Side-chain preferences of a minibinder against a bacteriocin-protection protein

The target is a bacterial bacteriocin-protection protein, or possibly one domain of it, with the sequence: MMKVSKTLSKTLLMAKRDQWRAWLAKNHKTEKKVWLIYFKKHARKASIAYEDSVEEALCFGWIDSLIRRLDDDQYARLFTPRIDHKNWSEMNKKRIAKLIQEGRMTAAGLAKASYLIEDNHAAAKKGRSLTVPDYMRQALLANRRALKNFNNLAPSYQRHYIGWITSAKKEETRQKRLAEAIGLLTRNLKLGLK

Its site combines an exposed strand edge, neighbouring loops rich in basic residues, and a helical patch. The starting design is an 85-residue minibinder: MGFEIMKKGLSEEEIEELRSVWINELENHIEILKEIIEETGEEEIQDLTFHFDDGPYELPVRAPKSQLKRVLEAFKKEVEELKSQ

Predicted starting complex, target first:
């Protein structure tokens, strides 16, 4: 007799985006996979919106891939850590750019997206990739002269600063570059040969 | 079959990028499907849908273990074909 599959792995029901984000924050380094439960529209029960769930997973370097039907009212999507750092779909590139701009990306998610972020400067042909990381935005907001001068730069010079700071692989180097950038911007200077 | 539909009208560079992304999504599905097959009992039916961001977004598969193994081999074959292009 053939049976419909039972859930054998960890499953979670999250009604709200913040609940899912909290779980990821606590568990993304140690858990290998999780099934997130969704209710179909006709069931009229709360579950996280698909797009919200994918966005939060990306914030921590996780990705969805597989849907498992559980019954007539609900299904689950499998979320796992992303292994590949290079081959981003166009949809996920768009999501990552949005999440960076919103300041929602964590260090773990940025580490997985580092290839895409480091290549932003070279990808000028694809439009203005002017997403300023949250840590850089906050540093600029803390220095109004630097912020004003940064906003007055042509986009190519803005991308040069962003690319230089974000391309640092170590946090210590990134902080040093950010401090140097703020100093240069306060004096209304362009980033030199770097 | 989503790859063949999606490559129409694209430049050579765009086709190469799509191929790389499609291969990556298939390889991820292959690894997950291997685990599911191992967890699937002889009497179980899995009701799965494989999600692809940049092609057919969903491929439904409702199947017992033996047919899941055939799907796995089909995915592997498609990856090999895409890499040979």
């Amino acid at each position: 007799m053939m049976k419909v599959s039972k859930t054998l792995s960890k499953t979670l029901l999250m009604a709200k985006r913040d609940q899912w984000r909290a779980w990821l924050a606590k568990n993304h380094k140690t858990e290998k996979k999780v099934w997130l439960i969704y209710f179909k529209k006709h069931a009229r029960k709360a579950s996280i919106a698909y797009e919200d769930s994918v966005e939060e997973a990306l914030c921590f370097g996780w990705i969805d891939s597989l849907i498992r039907r559980l019954d007539d009212d609900q299904y689950a999507r499998l979320f796992t850590p992303r292994i590949d750092h290079k081959n981003w779909s166009e949809m996920n590139k768009k999501r990552i750019a949005k999440l960076i701009q919103e300041g929602r990306m964590t260090a773990a998610g940025l580490a997985k997206a580092s290839y895409l972020i480091e290549d932003n400067h070279a990808a000028a042909k694809k439009g203005r990739s002017l997403t300023v990381p949250d840590y850089m935005r906050q540093a600029l907001l803390a220095n109004r002269r630097a912020l004003k001068n940064f906003n007055n730069l042509a986009p190519s010079y803005q991308r040069h600063y962003i690319g230089w700071i974000t391309s640092a692989k170590k946090e210590e180097t990134r902080q040093k570059r950010l401090a140097e950038a703020i100093g240069l911007l306060t004096r209304n200077l362009k980033l030199g040969l770097k | 079959m989503g790859f063949e539909i999606m490559k129409k009208g694209l430049s050579e560079e765009e086709i190469e990028e799509l191929r790389s992304v499609w291969i990556n999504e298939l390889e991820n599905h292959i690894e997950i499907l291997k685990e599911i097959i191992e967890e699937t009992g002889e009497e179980e039916i899995q009701d799965l849908t494989f999600h692809f961001d940049d092609g057919p977004y969903e491929l439904p598969v409702r199947a017992p273990k033996s047919q899941l193994k055939r799907v796995l081999e089909a995915f592997k074959k498609e990856v090999e074909e895409l890499k040979s292009q």

The binder's first strand pairs with the backbone of target S65, I67 and R69, while its second helix lies across the adjoining sheet and loop. All structures and outcomes here are computational predictions, and none has been measured. Each design mutates the parent, the best binder up to that point.

(1) D54L far outperforms the starting design in silico. In this binder loop, aspartate touches target S89 and hydrogen-bonds to the E90 backbone, whereas leucine rests on target H85 and N87 and bonds to N87 through its own backbone. The binder shifts, bringing its second helix against target I83 and H85, so the gain may reflect broader packing along the loop. This design becomes the parent.

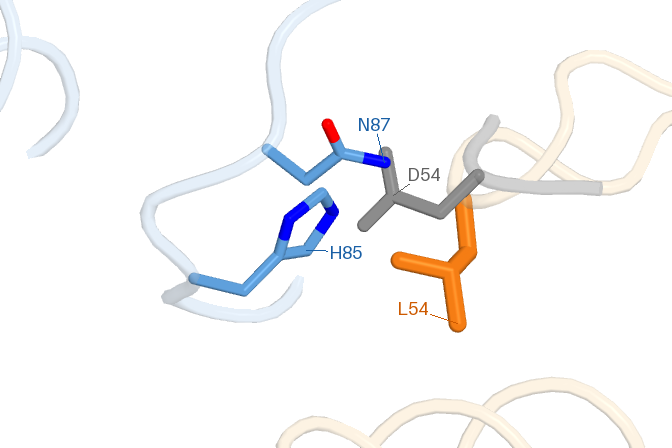
D54L beside target H85 and N87, with the old side chain gray, the new one orange and target residues blue. Each close-up shows one of several predicted models, with close polar atoms joined by dashes; the discussion ignores those that don't recur across predictions.

(2) I32V+H51L+L54D scores above the parent. On the pairing strand, L51 keeps the backbone bond to target S65 and extends its packing to D64 and I67, plausibly covering the strand better than histidine. In the helix, V32 trades target K33 for the nonpolar L66 while retaining L78. The restored D54 now forms a salt bridge with target R82. All three mutations are carried forward, their separate effects unresolved.

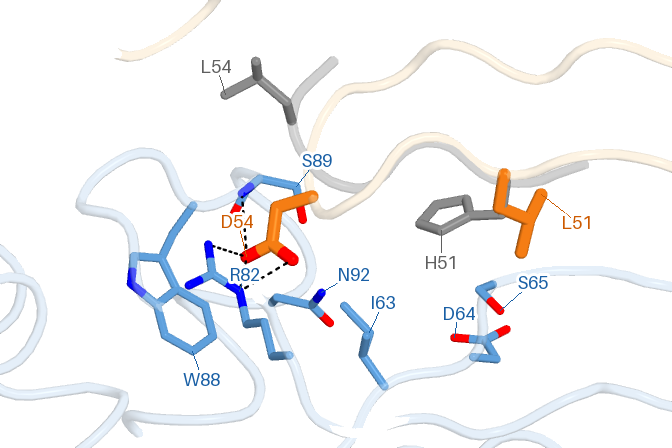
L54D and H51L with target D64, S65, R82, W88 and S89.

(3) N28L+P56L ranks better and becomes the parent. Where N28 only grazes target I83, leucine settles on T80. On the second strand, P56 has no stable partner, but L56 meets target S89 and R128 and makes a backbone hydrogen bond to R159. The pose shifts, and binder I5 reaches target G163. Either leucine may help by turning a nearly idle position into a packing contact.

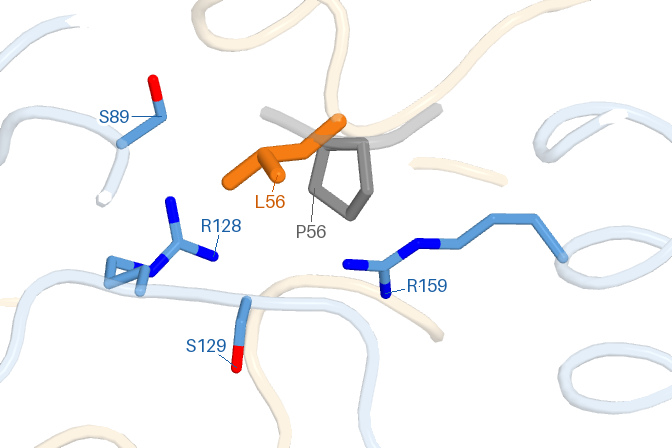
P56L among target S89, R128, S129 and R159.

(4) M6I+E17R+L56N underperforms the parent in silico. Isoleucine loses methionine's contacts with target R128 and R159, and the polar N56 only brushes target S89. Binder E17 lies on target H85 and K86 and bonds to the K86 backbone, but arginine scarcely engages that lysine, perhaps because their charges repel. Any of these losses could contribute.

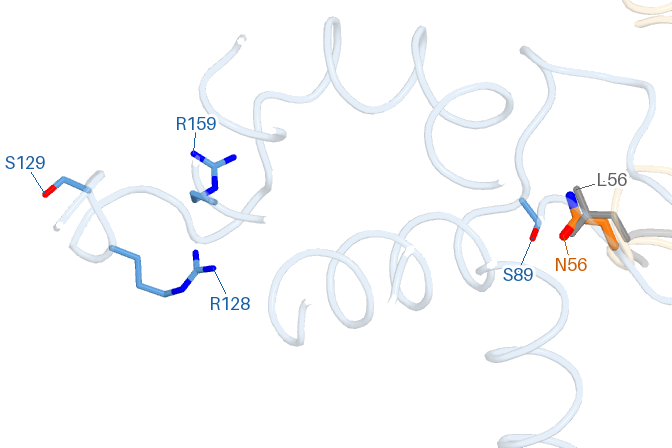
L56N with target S89, R128, S129 and R159.

(5) With M6V+H29Q, the design ranks worse. In the first helix, V6 lies against target W164 and L191 instead of R128 and R159, while Q29 replaces packing on target S65 with a hydrogen bond to its backbone. These new contacts apparently fail to offset those lost at target G163, H85 and K86 as the binder moves.

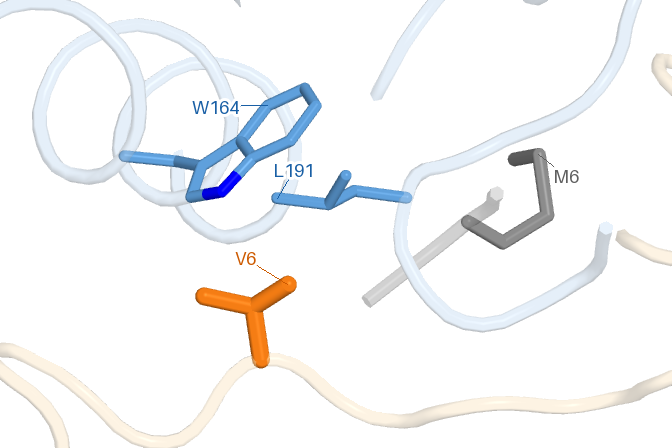
M6V next to target W164 and L191.

(6) D47P scores far below the parent. Both residues touch target R69 and pair with its backbone, so the local contacts do not explain the drop. Proline restricts backbone geometry and removes a negative charge near that arginine, either of which might underlie the shifted pose and the loss of distant contacts.

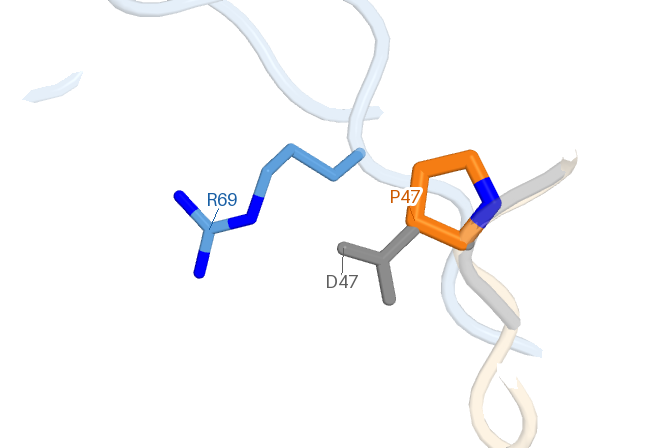
D47P beside target R69.

(7) I36Y ranks far worse. Tyrosine preserves the helix's packing against target W35 and R68 and adds a hydrogen bond to R68, yet contacts with target I83, K86 and G163 are lost. The larger ring probably fits only by displacing the binder.

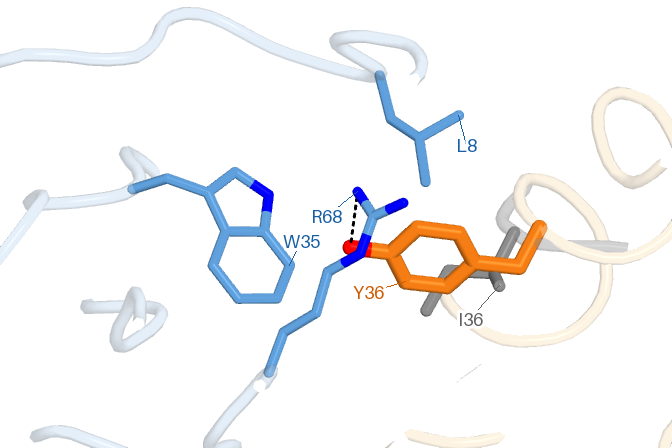
I36Y with target L8, W35 and R68.

(8) E13Q scores about level with the parent. The neutral amide gives up a salt bridge from the second helix to target K86, suggesting that this ion pair contributes little.

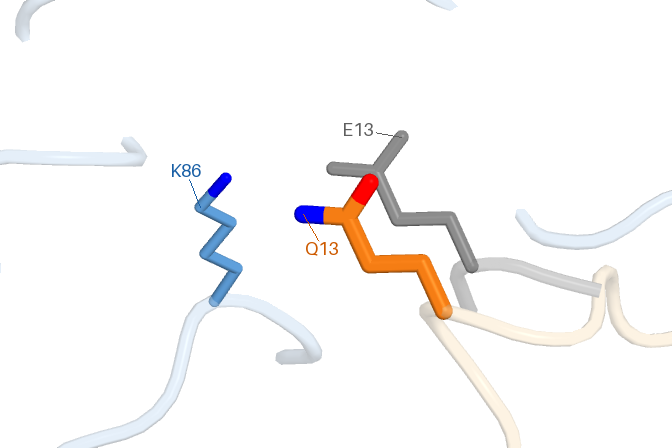
E13Q near target K86.

(9) E17W+D54M+L56K scores below the parent. W17 stays on target H85 and K86 but loses the hydrogen bond. M54 packs widely, including on target I63 and W88, at the cost of aspartate's polar bonds to R82, S89 and N92. K56 leaves target R128 and R159, as might be expected of a positive charge near arginines.

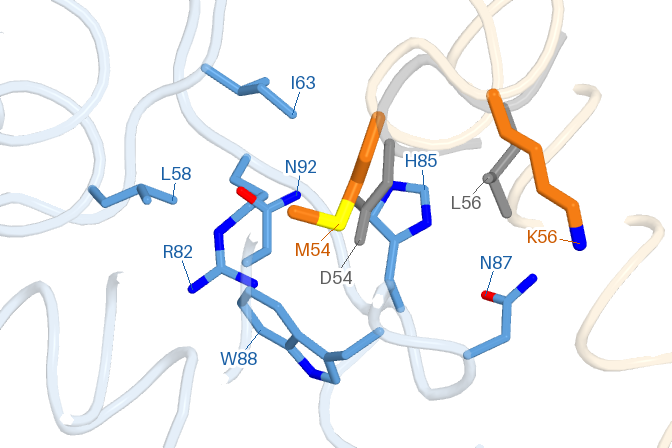
D54M and L56K with target I63, R82, H85, N87, W88 and N92.

(10) M6R+L51A underperforms by a wide margin in silico. R6 finds no lasting partner, whereas methionine meets target R128 and R159. A51 still pairs with target S65 but no longer reaches D64 or I67. Charge repulsion and thinner strand packing are both plausible causes.

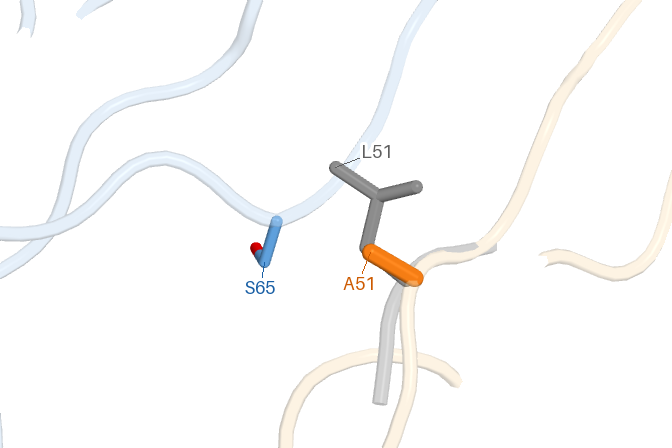
L51A against target S65.

(11) For E17R+E31F+Q67R, the ranking is far worse. R17 gives up the contacts with target H85 and K86, and F31 cannot keep glutamate's salt bridge to target K33. Binder position 67, in the third helix, has no stable contact before or after. Every mutation raises the net charge, which may suit this basic site poorly.

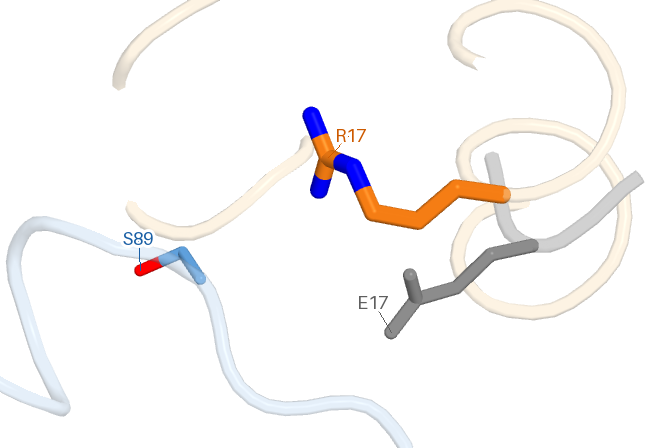
E17R near target S89.

(12) E25F+L48N scores far below the parent. F25 loses the helix contact with target I83, and N48 merely skims target L66, I67 and R68, where leucine rests on R68. A smaller, polar residue may support the paired strand less well, although its effect is not isolated.

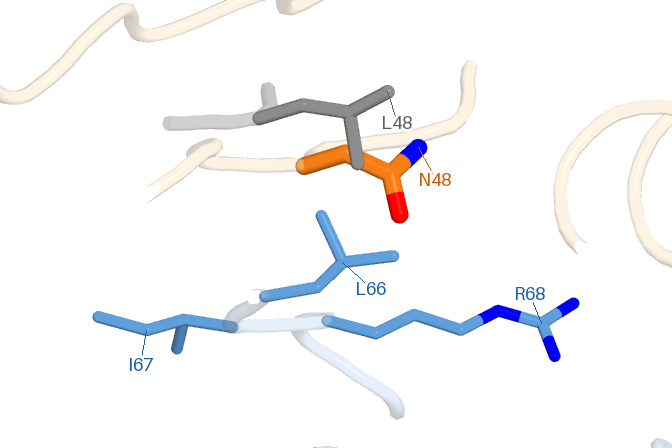
L48N alongside target L66, I67 and R68.

(13) T49W+D54S+E58H ranks far worse. In the parent, T49 pairs with target I67, D54 bonds to target R82, S89 and N92, and E58 hardly reaches target S156. The variant cannot be placed reliably, so crowding by tryptophan and loss of aspartate's bonds remain conjectures.

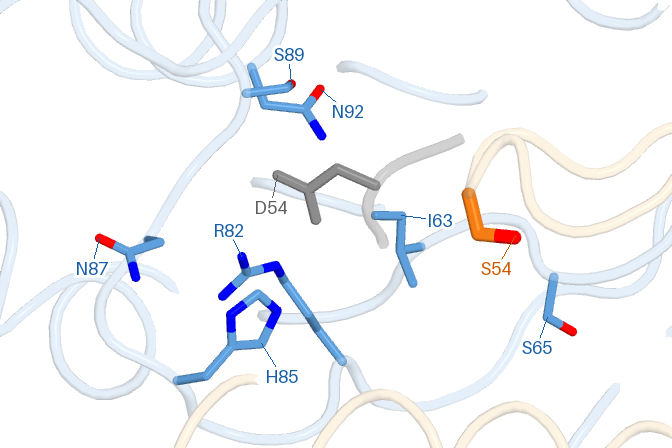
D54S, laid onto the parent's pose, with target R82, S89 and N92.

(14) M1E+I5T+T49L greatly underperforms in silico. Polar residues replace the nonpolar M1 and I5, which cover target W164 and G163, and leucine replaces a strand-favouring threonine opposite target I67. Either kind of change could be costly, but the modelled pose is too uncertain to show new contacts.

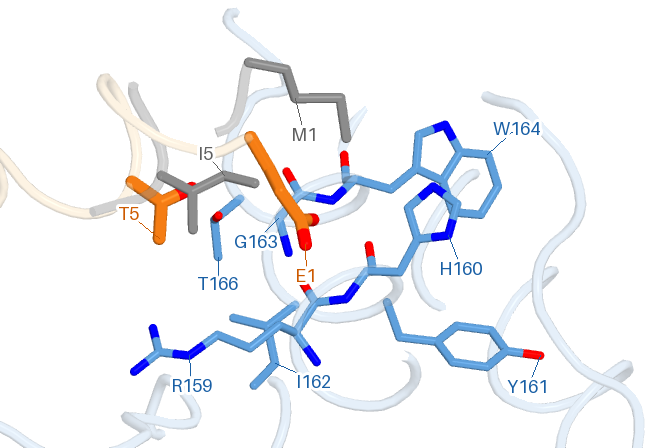
I5T and M1E, laid onto the parent's pose, near target G163 and W164.

(15) L10N+E17R ranks worse than the parent. In the binder's loop, asparagine loses leucine's contact with target R128, while R17 only grazes target K86 and N87. E17R again accompanies a decline, consistent with repulsion, though it does not occur alone.

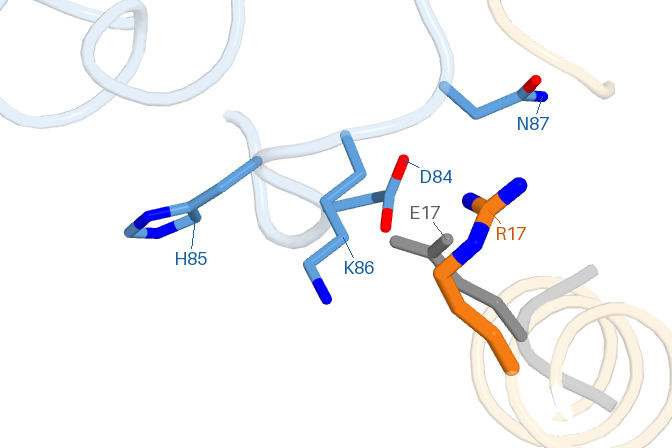
E17R beside target D84, H85, K86 and N87.

(16) E13D leaves the ranking essentially unchanged. The shorter acid keeps its charge but no longer reaches target K86. As with E13Q, the salt bridge appears dispensable.

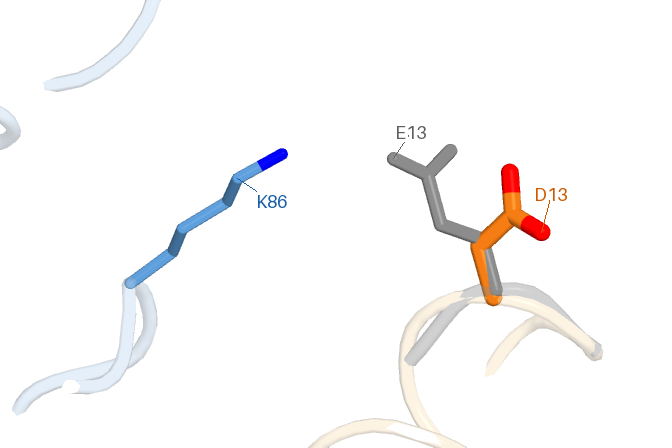
E13D near target K86.

(17) T49Y+D54W+Q67W scores far below the parent. Y49 retains the pairing with target I67, and W67 stays without a stable partner. W54 lies on target D84 and N87, abandoning the bonds to R82, S89 and N92 as the pose shifts. That is the clearest local change, but the other rings may share responsibility.

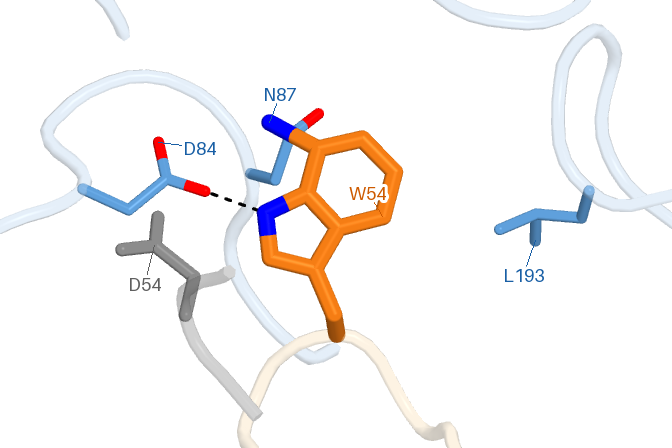
D54W with target D84, N87 and L193.

(18) E31D+D54S ranks far worse. The mutations shorten the acid paired with target K33 and remove the one paired with target R82. Weakening both salt bridges could explain the result, but no dependable pose emerges to confirm it.

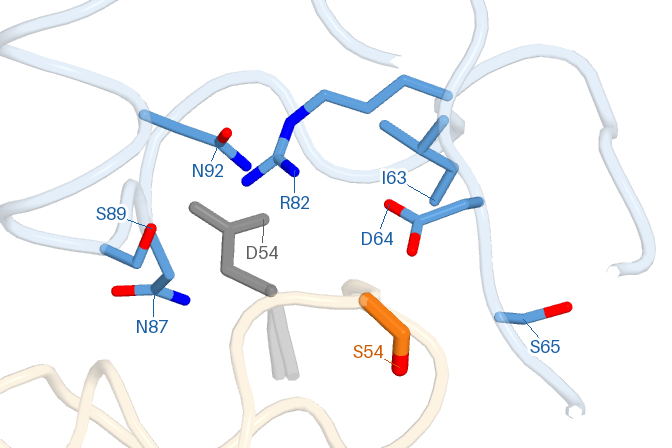
D54S with target R82, N87, S89 and N92.

The best overall is design 3, which carries N28L+I32V+H51L+P56L, ranks far better than the start and has a confidently predicted interface: MGFEIMKKGLSEEEIEELRSVWINELELHIEVLKEIIEETGEEEIQDLTFLFDDGLYELPVRAPKSQLKRVLEAFKKEVEELKSQ

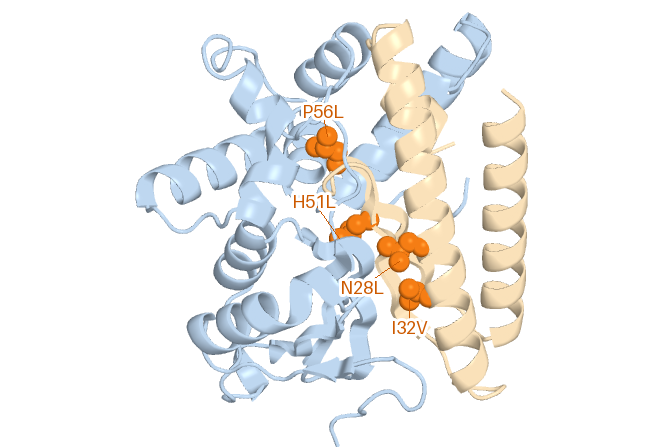
The final complex, with the target pale blue, the binder pale orange and side chains that differ from the start as orange spheres.

The predictions favour a binder whose positions 47, 49 and 51 pair with the backbone of target R69, I67 and S65. The best-ranked strand has aspartate at 47, threonine at 49 and leucines at 48 and 51. Beside it, the preferred helix presents aliphatic side chains of moderate size: L28 on target T80, V32 on target L66 and L78, and I36 on target W35 and R68. Nonpolar M6 and L56 extend the binder's reach to target R128 and R159. Most of these preferences rest on combined mutations and are therefore tentative.

Acidic binder residues appear to suit the basic surroundings, notably E17 near target K86 and E31 near target K33, while position 13 tolerates glutamine or aspartate. Binder position 54 depends on context: leucine far outranks aspartate in the starting design, yet the best design uses aspartate against target R82, and later combinations that replace it all rank worse. The calculations argue most directly against proline at binder position 47 and tyrosine at 36. With less certainty, they also disfavour positive charge at 6, 17 or 56, larger residues at 49, and smaller or polar substitutes for the interface leucines.